Side-chain preferences at an antibody interface with a Rieske domain protein

A methionine on a short helix, next to a tyrosine, lay at the centre of the modelled binding site on a Rieske domain-containing protein from Pseudomonadota. The binder was an antibody Fv with a heavy chain (HC) and a light chain (LC). All structures and outcomes described here were computed, and no affinity was measured.

Target sequence: MSRVEAQTMAFDPPEASPGPWIDIGAAEDLPPGTMQRYESEGQRILIANIDGTPFAVDDTCTHEDASLYMGALQGDKVKCPLHGSRFCLRDGRALDEPAEIDLVCYPARFQNSRVEIVLTPRLD

Starting design: VH: QITLKESGPTLVKPTQTLTLTCTVSGFSHKNYFDNWIRQPPGKALEWLGVIDDFDTTYYNAAFMSRLTITKDNSKNQVVLTMNNMDPVDTATYYCARTLNRSQPDRKDYWGQGTLVTVSS VL: DIQMTQSPSSLSASVGDRVTITCKASQDIYLEVAWYQQKPGKAPKLLIYDTSNLETGVPDRFSGSGYGTDFTFTISSLQPEDIATYFCQQYDTIRLTFGQGTKLEIK

Folding the sequences together gives this model.
């Protein structure tokens, strides 16, 4: 029996996610303290590596349609490039005016040296 | 090694449209922000605008009505188009891949600059 | 836009002197300041990023400090090859802005 690593049998339990995990790139291309943007069919998602843990949120600032990918990563917060609203990457919470609406969050993980996300919003 | 090189030098007449091309050698445009920045003689640098690897653009409000930045990724080129040139637009124009929070190494790169003279 | 107010506008010093240049931001920009050297006819050269981090290959006589709105650039012992214009740049927002520059000359 070849590596049933595959069967995974041993399948990795999902984190309460209704959708499939999508491979969006190599983990080595998202080192700690960096961000990348994923875009598919008009949906834009920001992925950040915070101290070895990936977090995924909407790339669009909720105040103005600015791309957070072009903003500043400050610890576990991202700062909008236009008006400086910050958002917590762990839970999407808007921290500073002018933004008042939290970012949508998505499941993210490192798996088999890949970055994977689920495009369906993370609950709670 | 990464290099950026602006086209030119260029002489344009007032009201004409300036087109500058920045050719990037050494790697793809992935995960980089490419800026156009100018410096009038004897004055401070002025940021004109930026385009990222997803073709998202932002412009300096003072120039946005006559400024367009585009990319041709197949040619590794970033193109500046600036309409209705005026003698006050005489400057050295730089393309620059400046500090990018998405880049792990936090490096920046500048072209050598190209002189644009706007004169009758 | 974030204004970067740099002082002094020019400075004359002797070889071996300690040189200090300051920038004040019109709003809190955290640590998002770079310092550049520009020699006549040349593109700017990055010396310091994130307030205090030296770029690769930059001599350690160059240093930076600050936080929030007040930032300082220092040359601990001026060398003849340091004749240039120096300026700060904020990158806290995507709309980059630059200090007006400090022209440094040798007495």
């Amino acid at each position: 029996m070849s590596r049933v690593e595959a069967q995974t049998m041993a399948f990795d339990p999902p984190e309460a996610s209704p959708g499939p995990w999508i491979d969006i790139g190599a983990a080595e291309d998202l080192p700690p303290g960096t961000m990348q943007r994923y875009e598919s069919e008009g949906q834009r998602i920001l992925i950040a590596n915070i101290d070895g843990t990936p977090f995924a949120v909407d790339d669009t600032c909720t105040h103005e349609d600015a791309s957070l990918y072009m903003g500043a990563l400050q610890g576990d917060k991202v700062k909008c490039p236009l008006h400086g609203s910050r958002f917590c990457l762990r839970d999407g919470r808007a921290l500073d005016e002018p933004a008042e609406i939290d970012l949508v969050c998505y499941p993210a993980r490192f798996q088999n040296s890949r970055v994977e996300i689920v495009l369906t919003p993370r609950l709670d | 090694q990464i290099t950026l090189k602006e086209s030119g030098p260029t002489l344009v007449k007032p009201t004409q449209t300036l087109t500058l091309t920045c050719t990037v050698s050494g790697f793809s445009h992935k995960n980089y922000f490419d800026n156009w920045i100018r410096q009038p003689p004897g004055k401070a640098l002025e940021w004109l605008g930026v385009i990222d690897d997803f073709d998202t653009t932002y412009y300096n409000a003072a120039f946005m009505s006559r400024l367009t930045i585009t990319k041709d990724n197949s040619k590794n080129q970033v193109v500046l188009t600036m309409n209705n040139m005026d003698p006050v637009d005489t400057a050295t124009y730089y393309c620059a891949r400046t500090l990018n929070r998405s880049q792990p190494d936090r490096k920046d790169y500048w072209g050598q600059g190209t002189l644009v003279t706007v004169s009758s | 836009d974030i204004q970067m107010t740099q002082s002094p506008s020019s400075l004359s010093a002797s070889v071996g002197d300690r040189v200090t240049i300051t920038c004040k931001a019109s709003q809190d920009i955290y640590l998002e300041v770079a310092w550049y050297q520009q020699k006549p006819g040349k593109a700017p050269k990055l010396l310091i990023y994130d307030t205090s981090n030296l770029e690769t290959g930059v001599p350690d006589r160059f240093s930076g400090s600050g936080y929030g709105t007040d930032f300082t650039f220092t040359i601990s012992s001026l060398q003849p090859e340091d004749i240039a214009t120096y300026f700060c740049q904020q990158y806290d927002t995507i709309r980059l802005t630059f200090g007006q520059g400090t022209k440094l000359e040798i007495k």

Numbering is sequential along each chain and follows no antibody scheme. Binder residues are marked HC or LC, and unmarked residues belong to the target. In the starting design, which served as the first lead, HC Phe33, much of CDR-H2 and LC Ile94 surrounded Met70, while HC Asp53 and HC Phe54 lay against Tyr69.

1. The mutant HC F33L/D52N/F54Y with LC I94L was a poorer predicted binder and was set aside. HC Phe33, HC Asp52 and LC Ile94 had touched Met70, and HC Phe54 had rested on Arg37, Glu39 and Tyr69. Conservative changes may together have disturbed this fit, but no reliable complex was obtained.

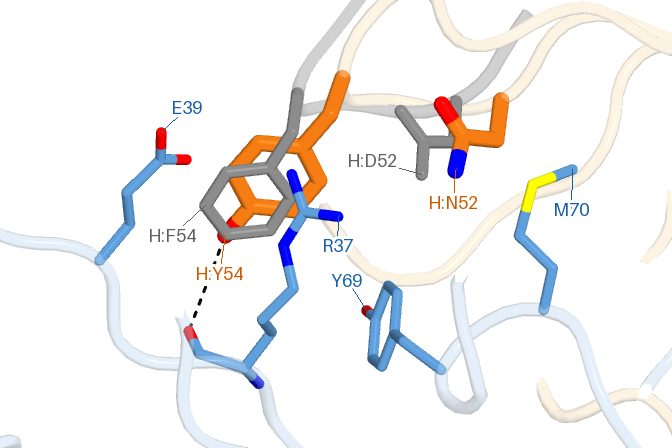
HC D52N/F54Y near Arg37, Glu39, Tyr69 and Met70, with old side chains gray, new ones orange and target residues blue. The close-ups each come from a single predicted structure, whose polar contacts are dashed; the description keeps to bonds found in a majority of the models.

2. HC Q103F with LC D92F was predicted to strengthen binding and became the current lead. HC Phe103 reached Thr34, where the glutamine had made no lasting contact. LC Phe92 gave up the aspartate's salt bridge to Lys79, but formed a backbone hydrogen bond to it and lay against Lys79 and Gly84. The binder also shifted, pairing HC Lys30 with Asp29. Added nonpolar contact may have helped at either position.

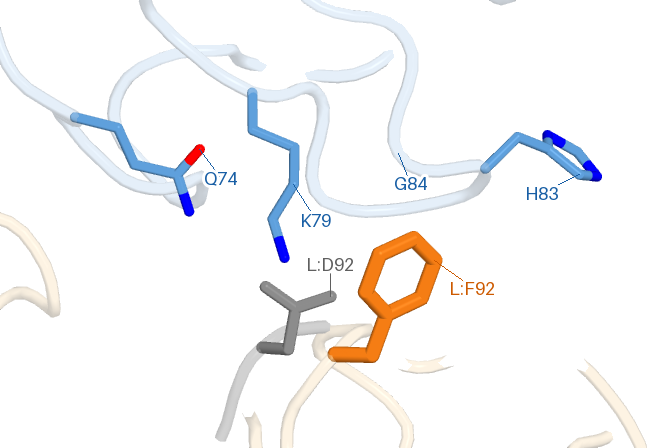
LC D92F with Gln74, Lys79, His83 and Gly84.

3. HC T56R with LC T93S gave a far poorer predicted binder. HC Thr56 had hydrogen-bonded to Arg37 and touched Met70, whereas LC Thr93 had only grazed Pro81 and Leu82. An arginine beside Arg37 could cause crowding and repulsion, though the mutant could not be placed with confidence.

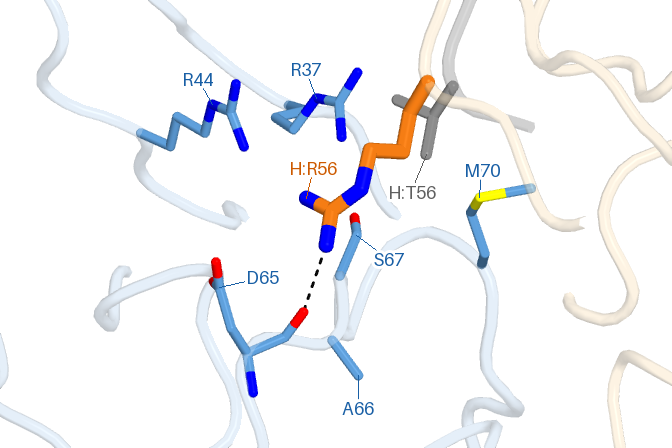
HC T56R with Arg37, Ser67 and Met70.

4. Combining HC N100Y/R101P/S102F with LC E32R was predicted to weaken binding greatly. The original HC residues had contacted the Tyr69 backbone, Ala72, Met35 and Leu73, and LC Glu32 had formed a salt bridge with Lys79. Charge reversal or a distorted CDR-H3 might have been responsible, but the new geometry remained uncertain.

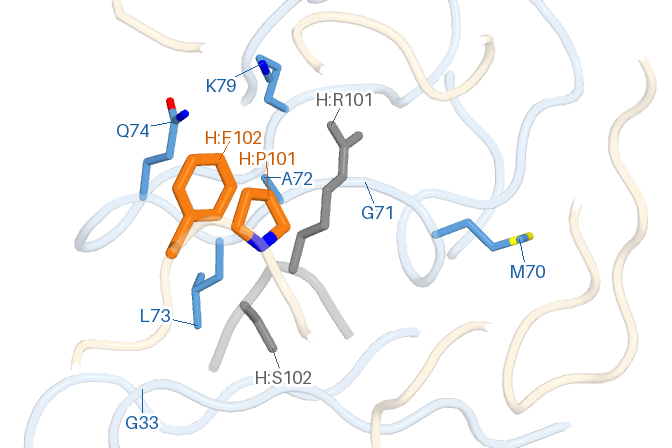
HC R101P/S102F, laid onto the earlier design's pose, near Ala72, Leu73 and Lys79.

5. HC F33R/T98L/D105Y with LC T93V was a better predicted binder and was carried forward. Whereas HC Phe33 had simply rested on Tyr69 and Met70, the arginine hydrogen-bonded to the backbone of Tyr69, Met70 and Gly71 while still touching Met70. HC Asn31 and HC Ser102 gained bonds to the Met35 backbone, and the Asp29 salt bridge was lost. The other changed residues made little or no contact, suggesting, without isolating, a benefit from arginine's ability to satisfy exposed carbonyls.

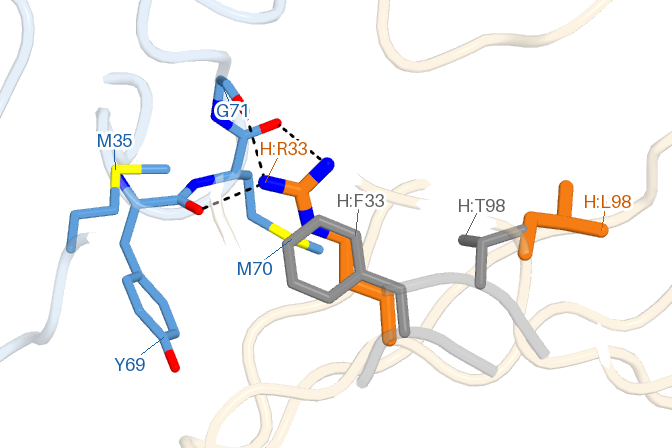
HC F33R/T98L with Met35, Tyr69, Met70 and Gly71.

6. HC Y58V with LC F92Q left predicted binding essentially unchanged, and the current lead was kept. The valine lost the tyrosine's bond to the Ser67 backbone and most of its packing. LC Gln92 added a hydrogen bond to Lys79, although LC Glu32 lost its salt bridge there. Either both changes were tolerated or their effects cancelled.

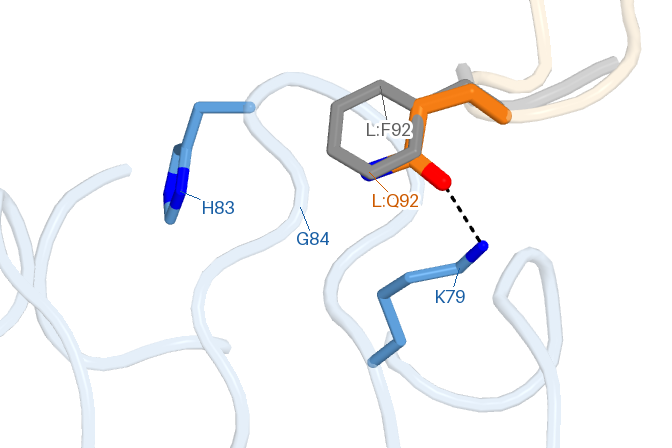
LC F92Q with Lys79, His83 and Gly84.

7. HC N31I/R33M was predicted to weaken binding sharply. HC Asn31 had hydrogen-bonded to Gln36, Tyr69 and the Met35 backbone, but isoleucine merely touched Gln36. HC Met33 kept contact with Met70 without the arginine's backbone bonds, and HC Ser102 lost its bond to Met35. Nonpolar side chains appeared ill suited to this polar network.

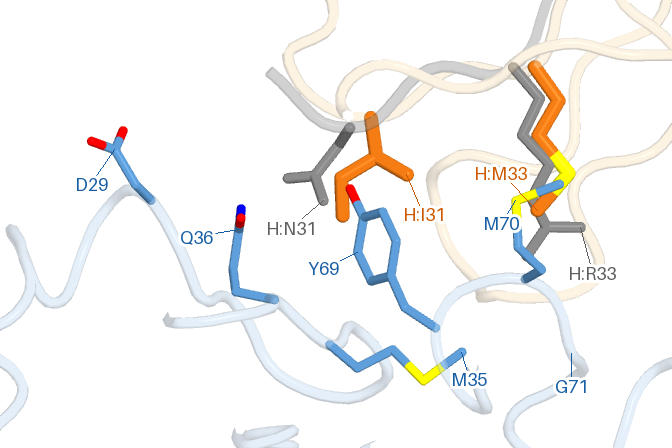
HC N31I/R33M with Met35, Gln36, Tyr69, Met70 and Gly71.

8. With HC R33F and LC V93N, the Fv became a much poorer predicted binder. The restored phenylalanine lay against Tyr69 and Met70 without hydrogen bonding, and HC Asn31 and HC Ser102 lost their bonds to Met35. LC position 93 remained marginal to the interface, making removal of the arginine the likelier cause.

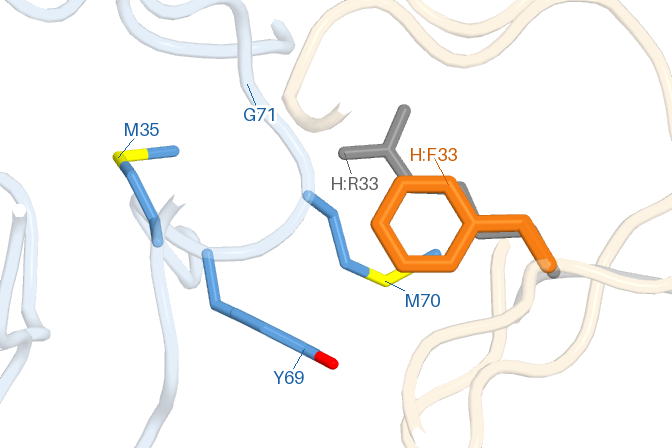
HC R33F with Met35, Tyr69, Met70 and Gly71.

9. HC N31V/F103R was predicted to weaken binding markedly. Valine replaced the asparagine's hydrogen bonds with simple contact on Tyr69, while HC Arg103 lay on Thr34 instead of Met35 and Tyr69. The bond between HC Ser102 and Met35 disappeared again, suggesting a looser hold on that strand.

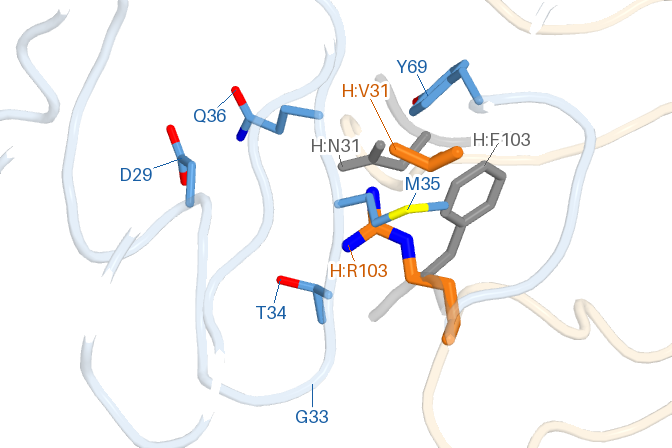
HC N31V/F103R with Thr34, Met35, Gln36 and Tyr69.

10. Pairing HC D52M with LC F92N produced a far poorer predicted binder. HC Asp52 had fitted against Tyr69 and Met70, and LC Phe92 against Lys79 and Gly84. Because an amide had been accommodated at LC position 92 in mutant 6, the longer methionine was the stronger suspect, but no dependable model showed the cause.

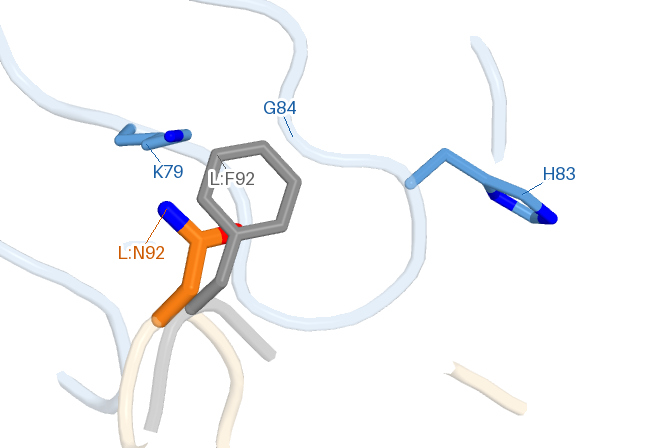
LC F92N with Lys79, His83 and Gly84.

11. The mutant HC N31S/V50A/R101D/F103H was a much poorer predicted binder. HC Ser31 did not reproduce the asparagine's bonds, HC Ala50 no longer reached Met70, and HC position 101 stayed peripheral. HC His103 gained hydrogen bonds to the Tyr69 and Gly71 backbone, apparently too little compensation as it and HC Ser102 lost contact with Met35.

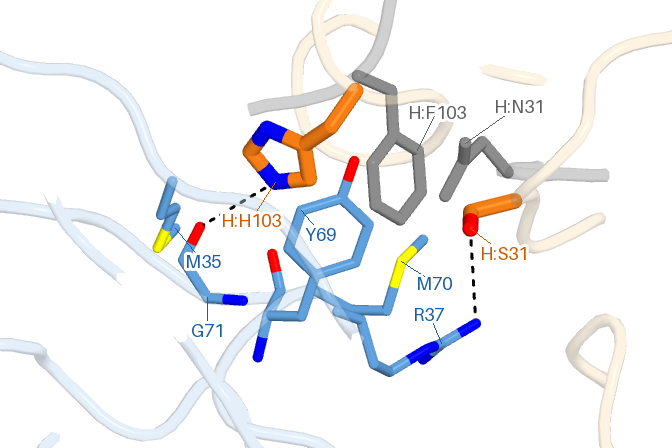
HC N31S/F103H near Met35, Tyr69 and Gly71, with the old binder laid onto the new pose.

12. HC D53I/F54D was predicted to weaken binding severely. Isoleucine could not supply the aspartate's hydrogen bond to Tyr69, and HC Asp54 lacked the ring that had covered Arg37 and Tyr69. Either loss could have mattered, as the mutant had no convincing binding orientation.

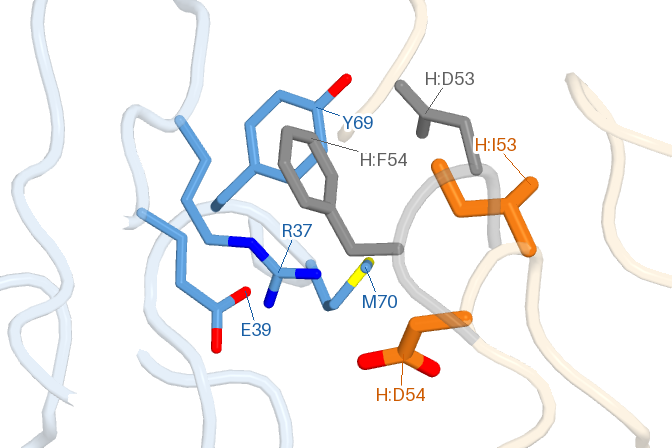
HC D53I/F54D with Arg37, Glu39, Tyr69 and Met70.

13. HC S102L with LC F92E yielded a far poorer predicted binder. The serine had hydrogen-bonded to the backbone of Met35 and Leu73, whereas leucine, perhaps too bulky, only touched Met35. HC Asn31 also lost its Met35 bond. LC Glu92 left Gly84 and formed a salt bridge with Lys79, which did not rescue the mutant.

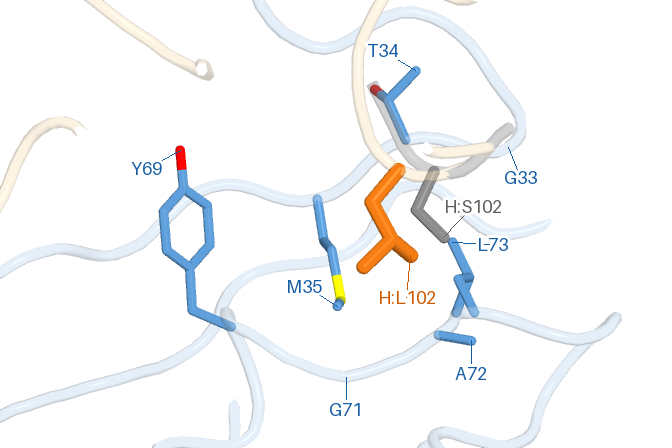
HC S102L with Met35, Tyr69 and Leu73.

14. HC D52N/F103E was predicted to weaken binding greatly. HC Asn52 retained Met70 but lost Tyr69, and HC Glu103 only brushed Thr34, abandoning the ring's contacts with Met35 and Tyr69. HC Ser102 lost its Met35 bond as well. A charged side chain probably suited this nonpolar patch poorly.

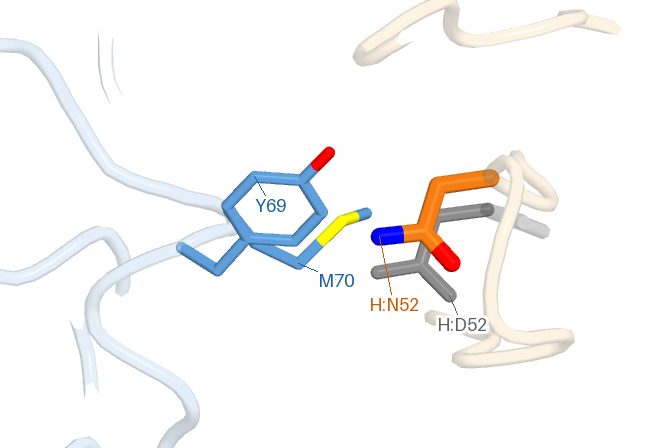
HC D52N with Tyr69 and Met70.

Mutant 5 was therefore the best design overall and a far better predicted binder than the start. It carried HC F33R/T98L/Q103F/D105Y and LC D92F/T93V, and its interface was modelled with confidence.

Final design: VH: QITLKESGPTLVKPTQTLTLTCTVSGFSHKNYRDNWIRQPPGKALEWLGVIDDFDTTYYNAAFMSRLTITKDNSKNQVVLTMNNMDPVDTATYYCARLLNRSFPYRKDYWGQGTLVTVSS VL: DIQMTQSPSSLSASVGDRVTITCKASQDIYLEVAWYQQKPGKAPKLLIYDTSNLETGVPDRFSGSGYGTDFTFTISSLQPEDIATYFCQQYFVIRLTFGQGTKLEIK

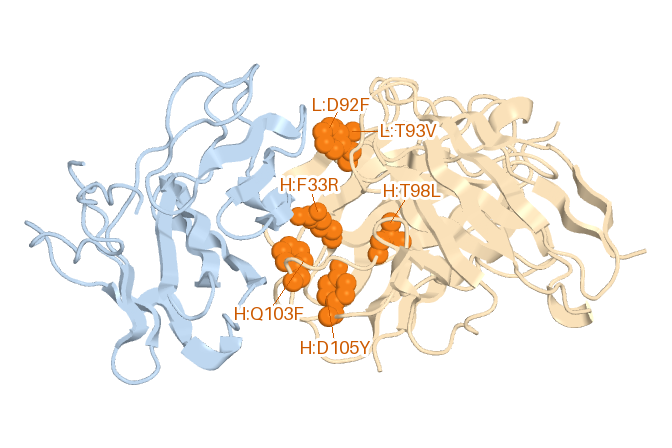
The final complex, with the target pale blue, the binder pale orange and side chains differing from the start as orange spheres.

Although changes were never tested singly, the predictions favored a binder that enclosed Tyr69 and Met70 while hydrogen-bonding to the nearby backbone. This meant arginine at HC 33, asparagine at HC 31, a small serine at HC 102 and phenylalanine at HC 103 against Met35 and Tyr69. They also favored retaining HC Val50, HC Asp52, HC Asp53, HC Phe54 and HC Thr56 around the helix, with LC Glu32 at Lys79 and LC Ile94 at Pro81. HC 58 and LC 92 appeared more permissive, the latter accepting phenylalanine or glutamine with no need for a salt bridge. The predictions disfavored combinations that placed nonpolar residues at HC 31 or HC 33, bulk at HC 102, charge at HC 103, or positive side chains beside Arg37 and Lys79.